Scientist: What surface does this nanobody cover? Its target is an archaeal HypC/HybG/HupF family hydrogenase formation chaperone.

The target sequence is MCLAYPGKVVELKNKGAVALVDYGNQQREASNVLMHAKPGQWVLVQQKVIVQTLSKKEALESLDAWSEAAKEETKES

The starting nanobody is QVQLVESGGGLVQAEGSLRLSCLVSGDYTIGVILGWYRQAPGKQREFVARIHPNGMPEYADSVRGRFTISKDNSKKTLYLQMGSLQPEDTAVYYCRLLGSNSYWGQGTQVTVSS

This is the structural model for those sequences.
């Protein structure tokens, strides 16, 4: 589950109440009733609800943070 | 550039509590992952806890239930509330920021006496 992994809104459904969020390797629906994100915006999803919008700079920093964390999990001595 | 400064370490008796703070300054965003790591004498540095951009915490098994990580974005401060401390928690505790680059603080000593 990519709860803290940023995704990009690619489509709105149900009159904007649902967003299709793209994570690169998969797309997942999330409720958009809290933040009212628009296509092209970066978001954080928690429990299938968009809970935060991010600027492009913030999203790219978060992607870099995740990449660095993944290196820690696979790092060998 | 990012700088991290830990504080709140000290000497405490077993079963005691401490709260560590880490002031994070410089050019970073709310998208970063912030964490605490520790290194005991003669051991490798180990993960303790991290907090993700949406506020979701992660803990090492050895501290789950005893430690609580949190952050205050308005104060640019990361916290580690440590409870039920044991002698094996004795270590230098480091704050870390993961973002476009990775940064470490200089560390704060926590010593738990039996």
């Amino acid at each position: 589950m990519c709860l803290a992994y940023p995704g990009k809104v690619v489509e709105l459904k149900n009159k904007g109440a649902v967003a299709l969020v793209d994570y690169g390797n998969q797309q997942r629906e999330a409720s958009n009733v809290l933040m009212h994100a628009k296509p092209g915006q970066w978001v954080l999803v928690q429990q299938k609800v968009i809970v935060q919008t991010l600027s492009k700079k913030e999203a790219l920093e978060s992607l870099d943070a995740w990449s660095e964390a993944a290196k820690e999990e696979t790092k060998e001595s | 550039q990012v700088q991290l400064v830990e504080s709140g370490g000290g000497l405490v008796q077993a079963e005691g509590s401490l709260r560590l703070s880490c002031l994070v300054s410089g050019d970073y965003t709310i998208g970063v992952i912030l964490g605490w790591y520790r290194q005991a004498p003669g051991k490798q540095r180990e993960f303790v806890a991290r907090i993700h951009p949406n506020g979701m915490p992660e803990y090492a098994d050895s501290v789950r239930g005893r430690f609580t990580i949190s952050k205050d974005n308005s104060k640019k401060t990361l916290y580690l509330q440590m409870g039920s401390l044991q002698p094996e928690d004795t270590a230098v505790y480091y704050c870390r920021l993961l973002g476009s680059n990775s940064y470490w603080g200089q560390g704060t000593q926590v010593t738990v006496s039996s």

Colleague: Mostly an acidic helical stretch, plus a patch near the N-terminus. Numbering sequentially along each chain, the binder's Arg50 and Arg96 pair with target Glu72, while its Ile33 and Leu98 cover the helix around Ala65. All structures and outcomes here are computed, not experimental findings.

Scientist: Is binding enhanced by the T29S swap?

Colleague: No, it is predicted to diminish. Binder Thr29 rests against target Lys57 and Glu58, and its backbone hydrogen-bonds to Glu61. Serine leaves the binder without a reliable placement, suggesting that threonine's methyl group helps seat CDR1.

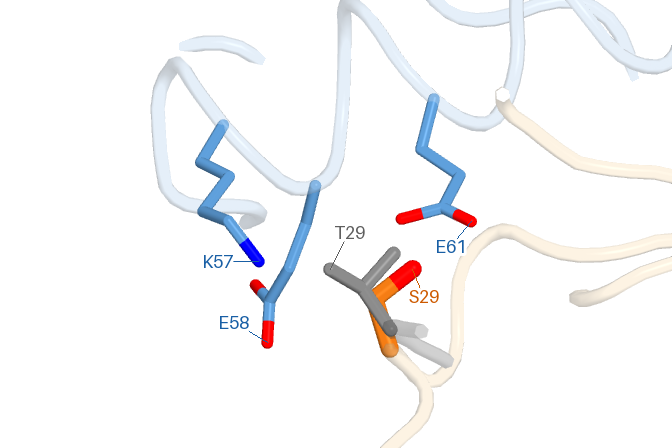
T29S beside target Lys57, Glu58 and Glu61, with the old side chain gray, the new one orange and target residues blue. Each close-up shows one of several predicted models, with close polar atoms joined by dashes; the discussion ignores those that don't recur across predictions.

Scientist: Consider G31D/I33T/G99Y. Does it raise, lower or preserve binding?

Colleague: Lowers it, in the prediction, with no dependable pose. Originally, binder Gly31 bonds through its backbone to target Ser62, Ile33 touches Ala65 and Trp66, and Gly99 skims the helix. Crowding, added negative charge or lost hydrophobic contact could each contribute.

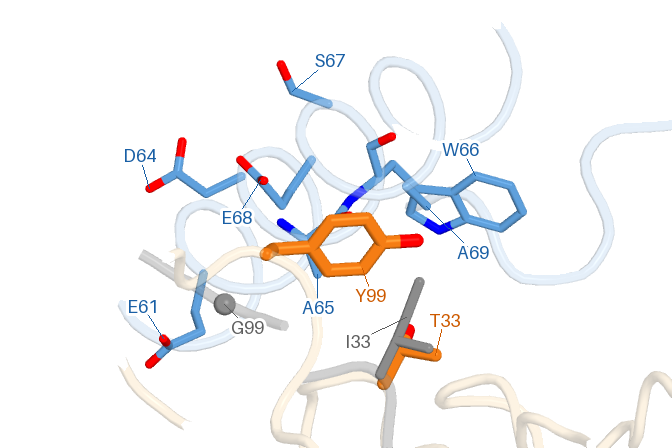
G99Y and I33T laid onto the earlier pose, near target Asp64, Ala65 and Trp66.

Scientist: Can you tell me whether H52Y/N54L/M56Q damages the interface?

Colleague: No, predicted binding benefits greatly, and this becomes the parent sequence. Binder Asn54 contacts just Ala4 on the target, whereas leucine also reaches Leu44, Gln46 and Val51, a largely nonpolar patch that plausibly suits it. Tyr52 keeps the contact with target Trp66, and residue 56 moves from Leu3 to Cys2. The three CDR2 swaps share the credit.

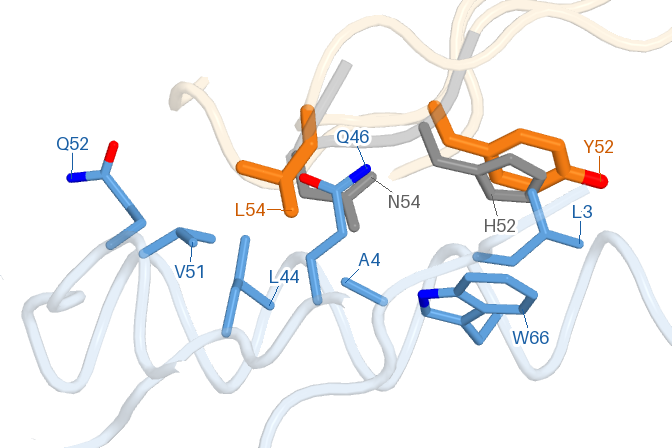
N54L and H52Y with target Ala4, Leu44, Gln46, Val51 and Trp66.

Scientist: If you tried Q56M/L98I/S100R, what would you anticipate?

Colleague: A predicted decline. Binder Met56 regains target Leu3, and Arg100 trades a backbone bond to Glu61 for a salt bridge with Asp64. But Ile98 misses Ala69, which leucine reaches. The new contacts apparently don't cover the losses.

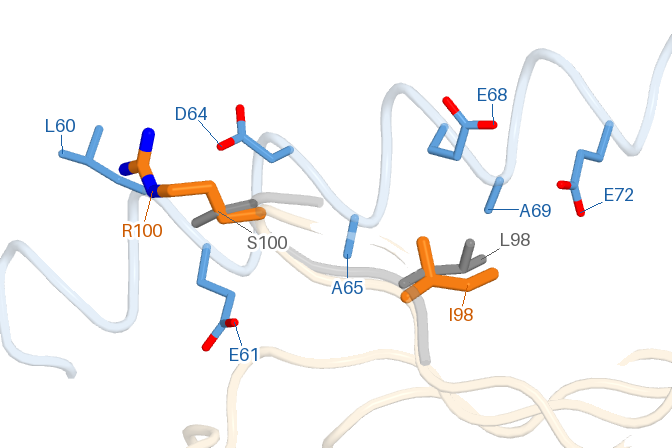
L98I and S100R near target Glu61, Asp64, Ala65 and Ala69.

Scientist: Does T29S/L54V/G99S enhance binding?

Colleague: No, modelled binding drops sharply. The binder's shorter Val54 keeps only target Gln46 from leucine's patch, and Ser29 loses Lys57 and Glu61. Ser99 gains a hydrogen bond to Asp64, but trimming two well-fitted side chains probably costs more.

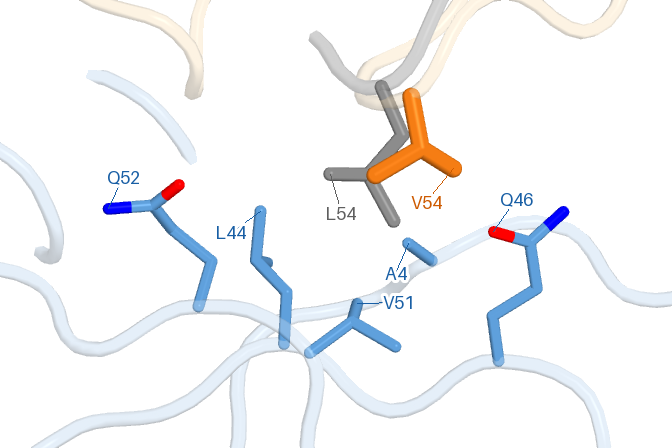
L54V facing target Ala4, Leu44, Gln46 and Val51.

Scientist: Consider E58K. Does binding rise, fall or hold?

Colleague: It is predicted to rise, so we carry this swap forward. The binder's Glu58 sits near target Glu73, like charge against like. Lysine turns that likely repulsion into a salt bridge, and binder Tyr52 gains a hydrogen bond to the same glutamate.

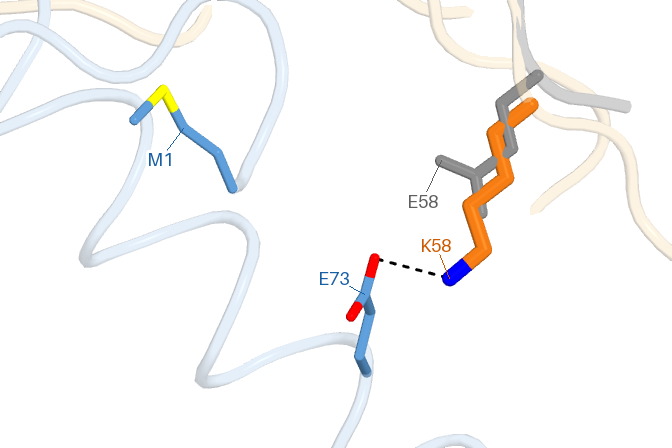
E58K with target Glu73 and Met1.

Scientist: Would G31Q/I33F/G99R damage the interface?

Colleague: Yes, predicted binding suffers badly, and no trustworthy pose emerges. Both binder glycines lie just off the target helix, and Ile33 already meets Ala65 and Trp66. Three larger side chains may not fit, even with arginine's favorable charge.

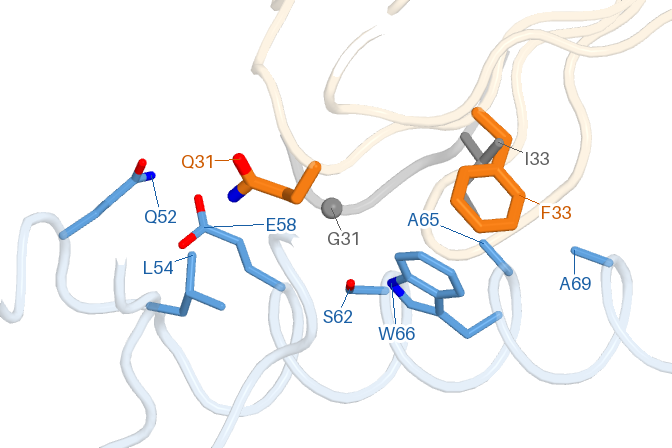
I33F and G31Q near target Ser62, Ala65 and Trp66.

Scientist: What would you anticipate from G31A/I33F/Y52T?

Colleague: A steep computed decline, again without a settled pose. Threonine probably cannot span target Trp66 and Glu73 as binder Tyr52 does, while the other swaps add bulk beside the helix. Their effects can't be separated.

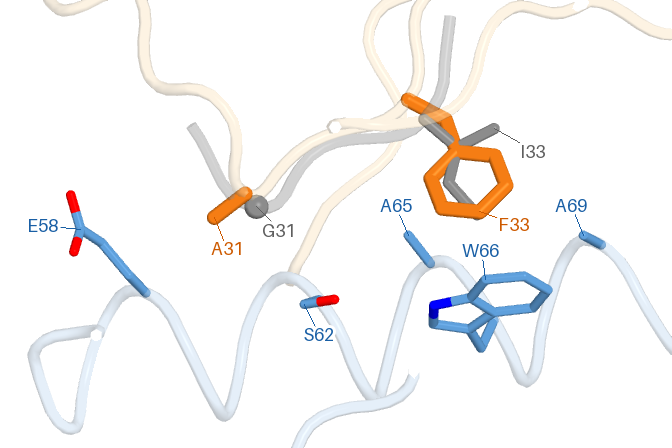
I33F and G31A beside target Ser62, Ala65 and Trp66.

Scientist: Is binding enhanced in the Y52R/R96L/G99P design?

Colleague: No, the prediction is much weaker and the placement uncertain. The binder gives up Tyr52's ring against target Trp66 and Arg96's salt bridges to Glu68 and Glu72. Proline may also distort CDR3.

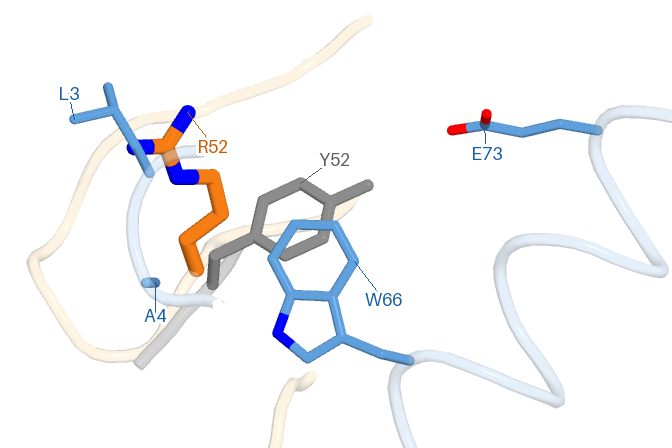
Y52R laid onto the earlier pose, near target Trp66 and Glu73.

Scientist: Consider S102T. Does it raise, lower or preserve binding?

Colleague: Preserves it, as modelled, so the parent sequence stands. Binder Ser102 has no consistent partner. Threonine reaches target Glu68, but Tyr37 and Arg50 each lose a contact with the target, perhaps cancelling the gain.

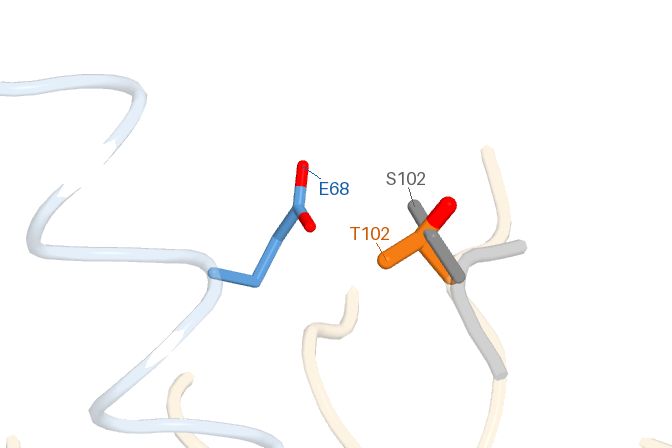
S102T next to target Glu68.

Scientist: Can you tell me whether I30N/P53R/L98F harms the interface?

Colleague: Yes, binding is expected to suffer greatly, with no credible pose. In the parent sequence, binder Ile30 touches the target's Gln52, Leu54 and Glu58, Pro53 touches Ala4, and Leu98 lies along the helix. Polar replacements at the first two may spoil nonpolar contacts, though no swap is isolated.

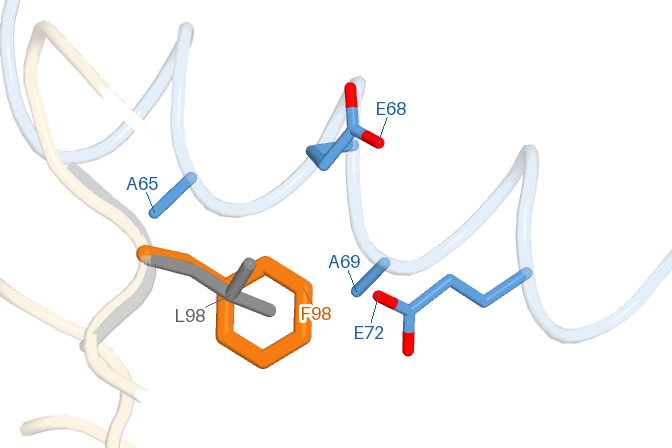
L98F laid onto the earlier pose, by target Ala65, Glu68, Ala69 and Glu72.

Scientist: If you tried Y52H alone, what would you expect?

Colleague: A large predicted decline. The binder shifts, and His52 meets target Leu60 in place of Trp66 and Glu73. Binder Arg50 also loses its salt bridge to Glu72. Tyrosine's longer reach and hydroxyl seem to hold this design in register.

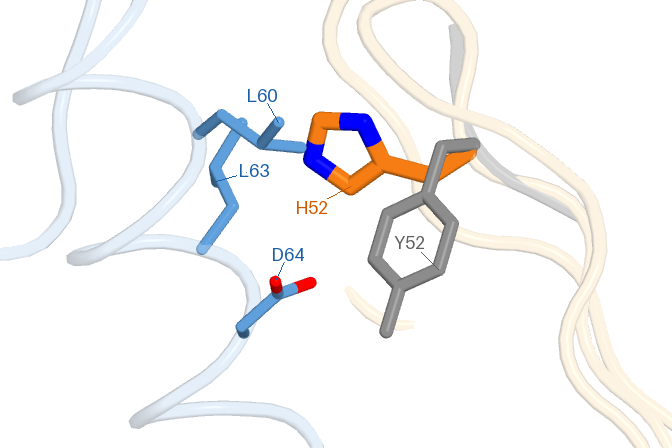
Y52H near target Leu60, Leu63 and Asp64, with the old binder laid onto the new pose.

Scientist: Does T29R enhance binding?

Colleague: No, computed binding is diminished. Arginine forms a salt bridge with target Glu61 but brings positive charge near Lys57, which loses its bridge to binder Asp27. Binder Ile30 and Val32 lose helix contacts too. Since serine also fares worse, this spot seems to need threonine's particular shape.

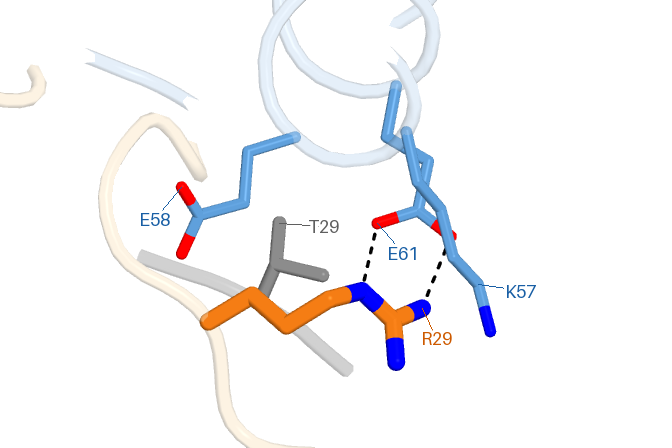
T29R among target Lys57, Glu58 and Glu61.

Scientist: Consider T29R/R50N/S100Y. Which way does binding go?

Colleague: Far down, by prediction. The same CDR1 losses recur. Binder Asn50 offers a hydrogen bond to target Glu73 where arginine bridges Glu72, Glu73 and Glu76, and Tyr100 only grazes Asp64, losing the backbone bond to Glu61. Removing positive charge from that acidic cluster plausibly deepens the drop.

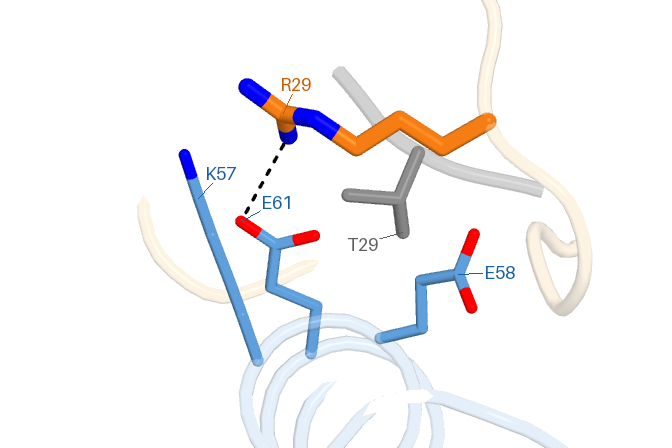
T29R in this triple swap, with target Lys57, Glu58 and Glu61.

Scientist: Would P53I/L98F/N101R damage the interface?

Colleague: No, predicted binding benefits, giving a new parent sequence. Binder residue 53 leaves target Ala4 for the target's Leu44 and Leu54, good hydrophobic partners for isoleucine. Phe98 keeps leucine's contacts with Ala65, Glu68 and Ala69 and adds Glu72, though binder Tyr37 lets go of that glutamate. Residue 101 has no lasting contact either way. No single swap earns the credit, but Phe98 is evidently tolerated here, despite the earlier design that contains it.

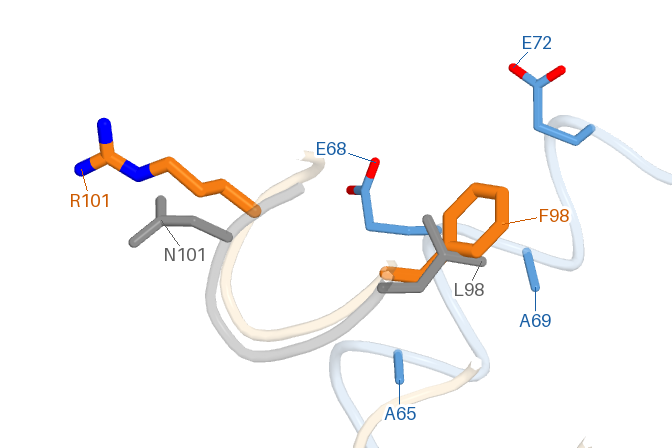
L98F and N101R with target Ala65, Glu68, Ala69 and Glu72.

Scientist: What would you anticipate from I53G/Q56M/F98L?

Colleague: A large decline in modelled binding. Binder Gly53 loses both target leucines, Leu98 loses Glu72, and the Asp27 salt bridge and Tyr52 hydrogen bond disappear. Met56 settles against target Cys2 and Leu3, which glutamine only brushes, but that and the other gains seem insufficient.

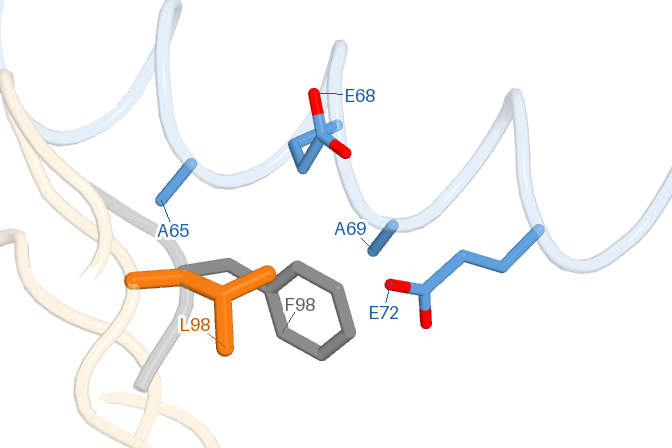
F98L over target Ala65, Glu68, Ala69 and Glu72.

Scientist: Is binding enhanced by L54P?

Colleague: No, it is predicted to fall steeply, leaving no reliable pose. Proline likely cannot fill binder Leu54's place against target Ala4, Leu44, Gln46 and Val51, and may bend CDR2 as well.

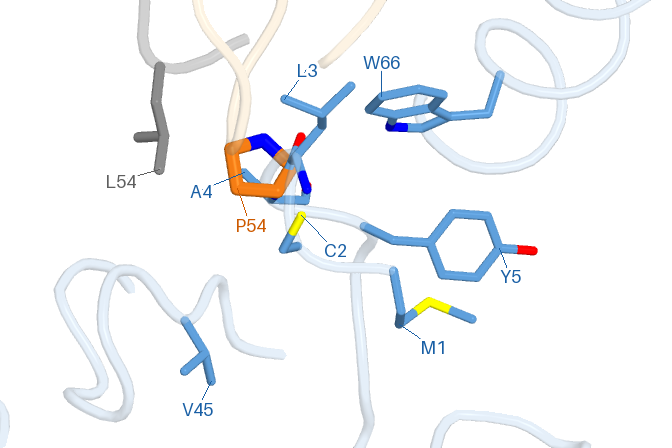
L54P laid onto the earlier pose, near target Cys2, Leu3 and Ala4.

Scientist: Which design comes out best overall?

Colleague: The one carrying H52Y/P53I/N54L/M56Q/E58K/L98F/N101R. Its modelled interface is confident, and its predicted binding is far better than the starting design's.

Its sequence is QVQLVESGGGLVQAEGSLRLSCLVSGDYTIGVILGWYRQAPGKQREFVARIYILGQPKYADSVRGRFTISKDNSKKTLYLQMGSLQPEDTAVYYCRLFGSRSYWGQGTQVTVSS

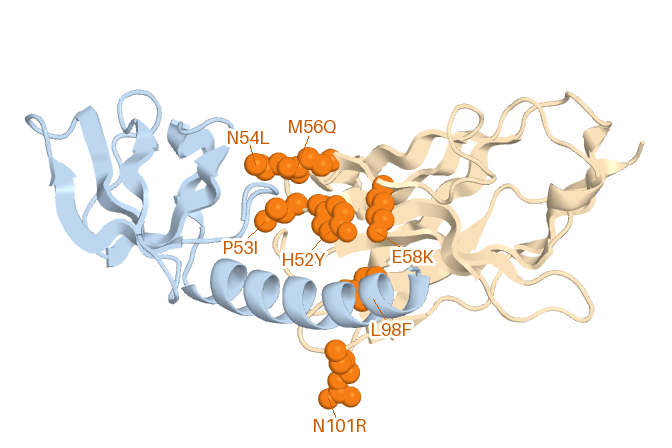
The final complex, with the target pale blue, the binder pale orange and side chains that differ from the start as orange spheres.

Scientist: So what does this target want from a binder?

Colleague: The predictions favor positive charge facing the acidic end of the helix: in the final design, binder Arg50, Lys58 and Arg96 pair with target Glu72, Glu73 and Glu76. They favor sizeable hydrophobic side chains at binder positions 53 and 54, against the patch around target Leu44, with Ile33 and Phe98 covering the helix at Ala65. Binder Tyr52 links target Trp66 and Glu73, while Thr29 and Asp27 hold the region around Lys57. Single swaps give the clearest evidence, supporting Thr29, Tyr52, Leu54 and Lys58.

On the binder, the predictions argue against an acid at 58, serine or arginine at 29, histidine at 52 and proline at 54. Replacing Gly31, Ile33 or Gly99 also looks risky, although those swaps appear only in combinations.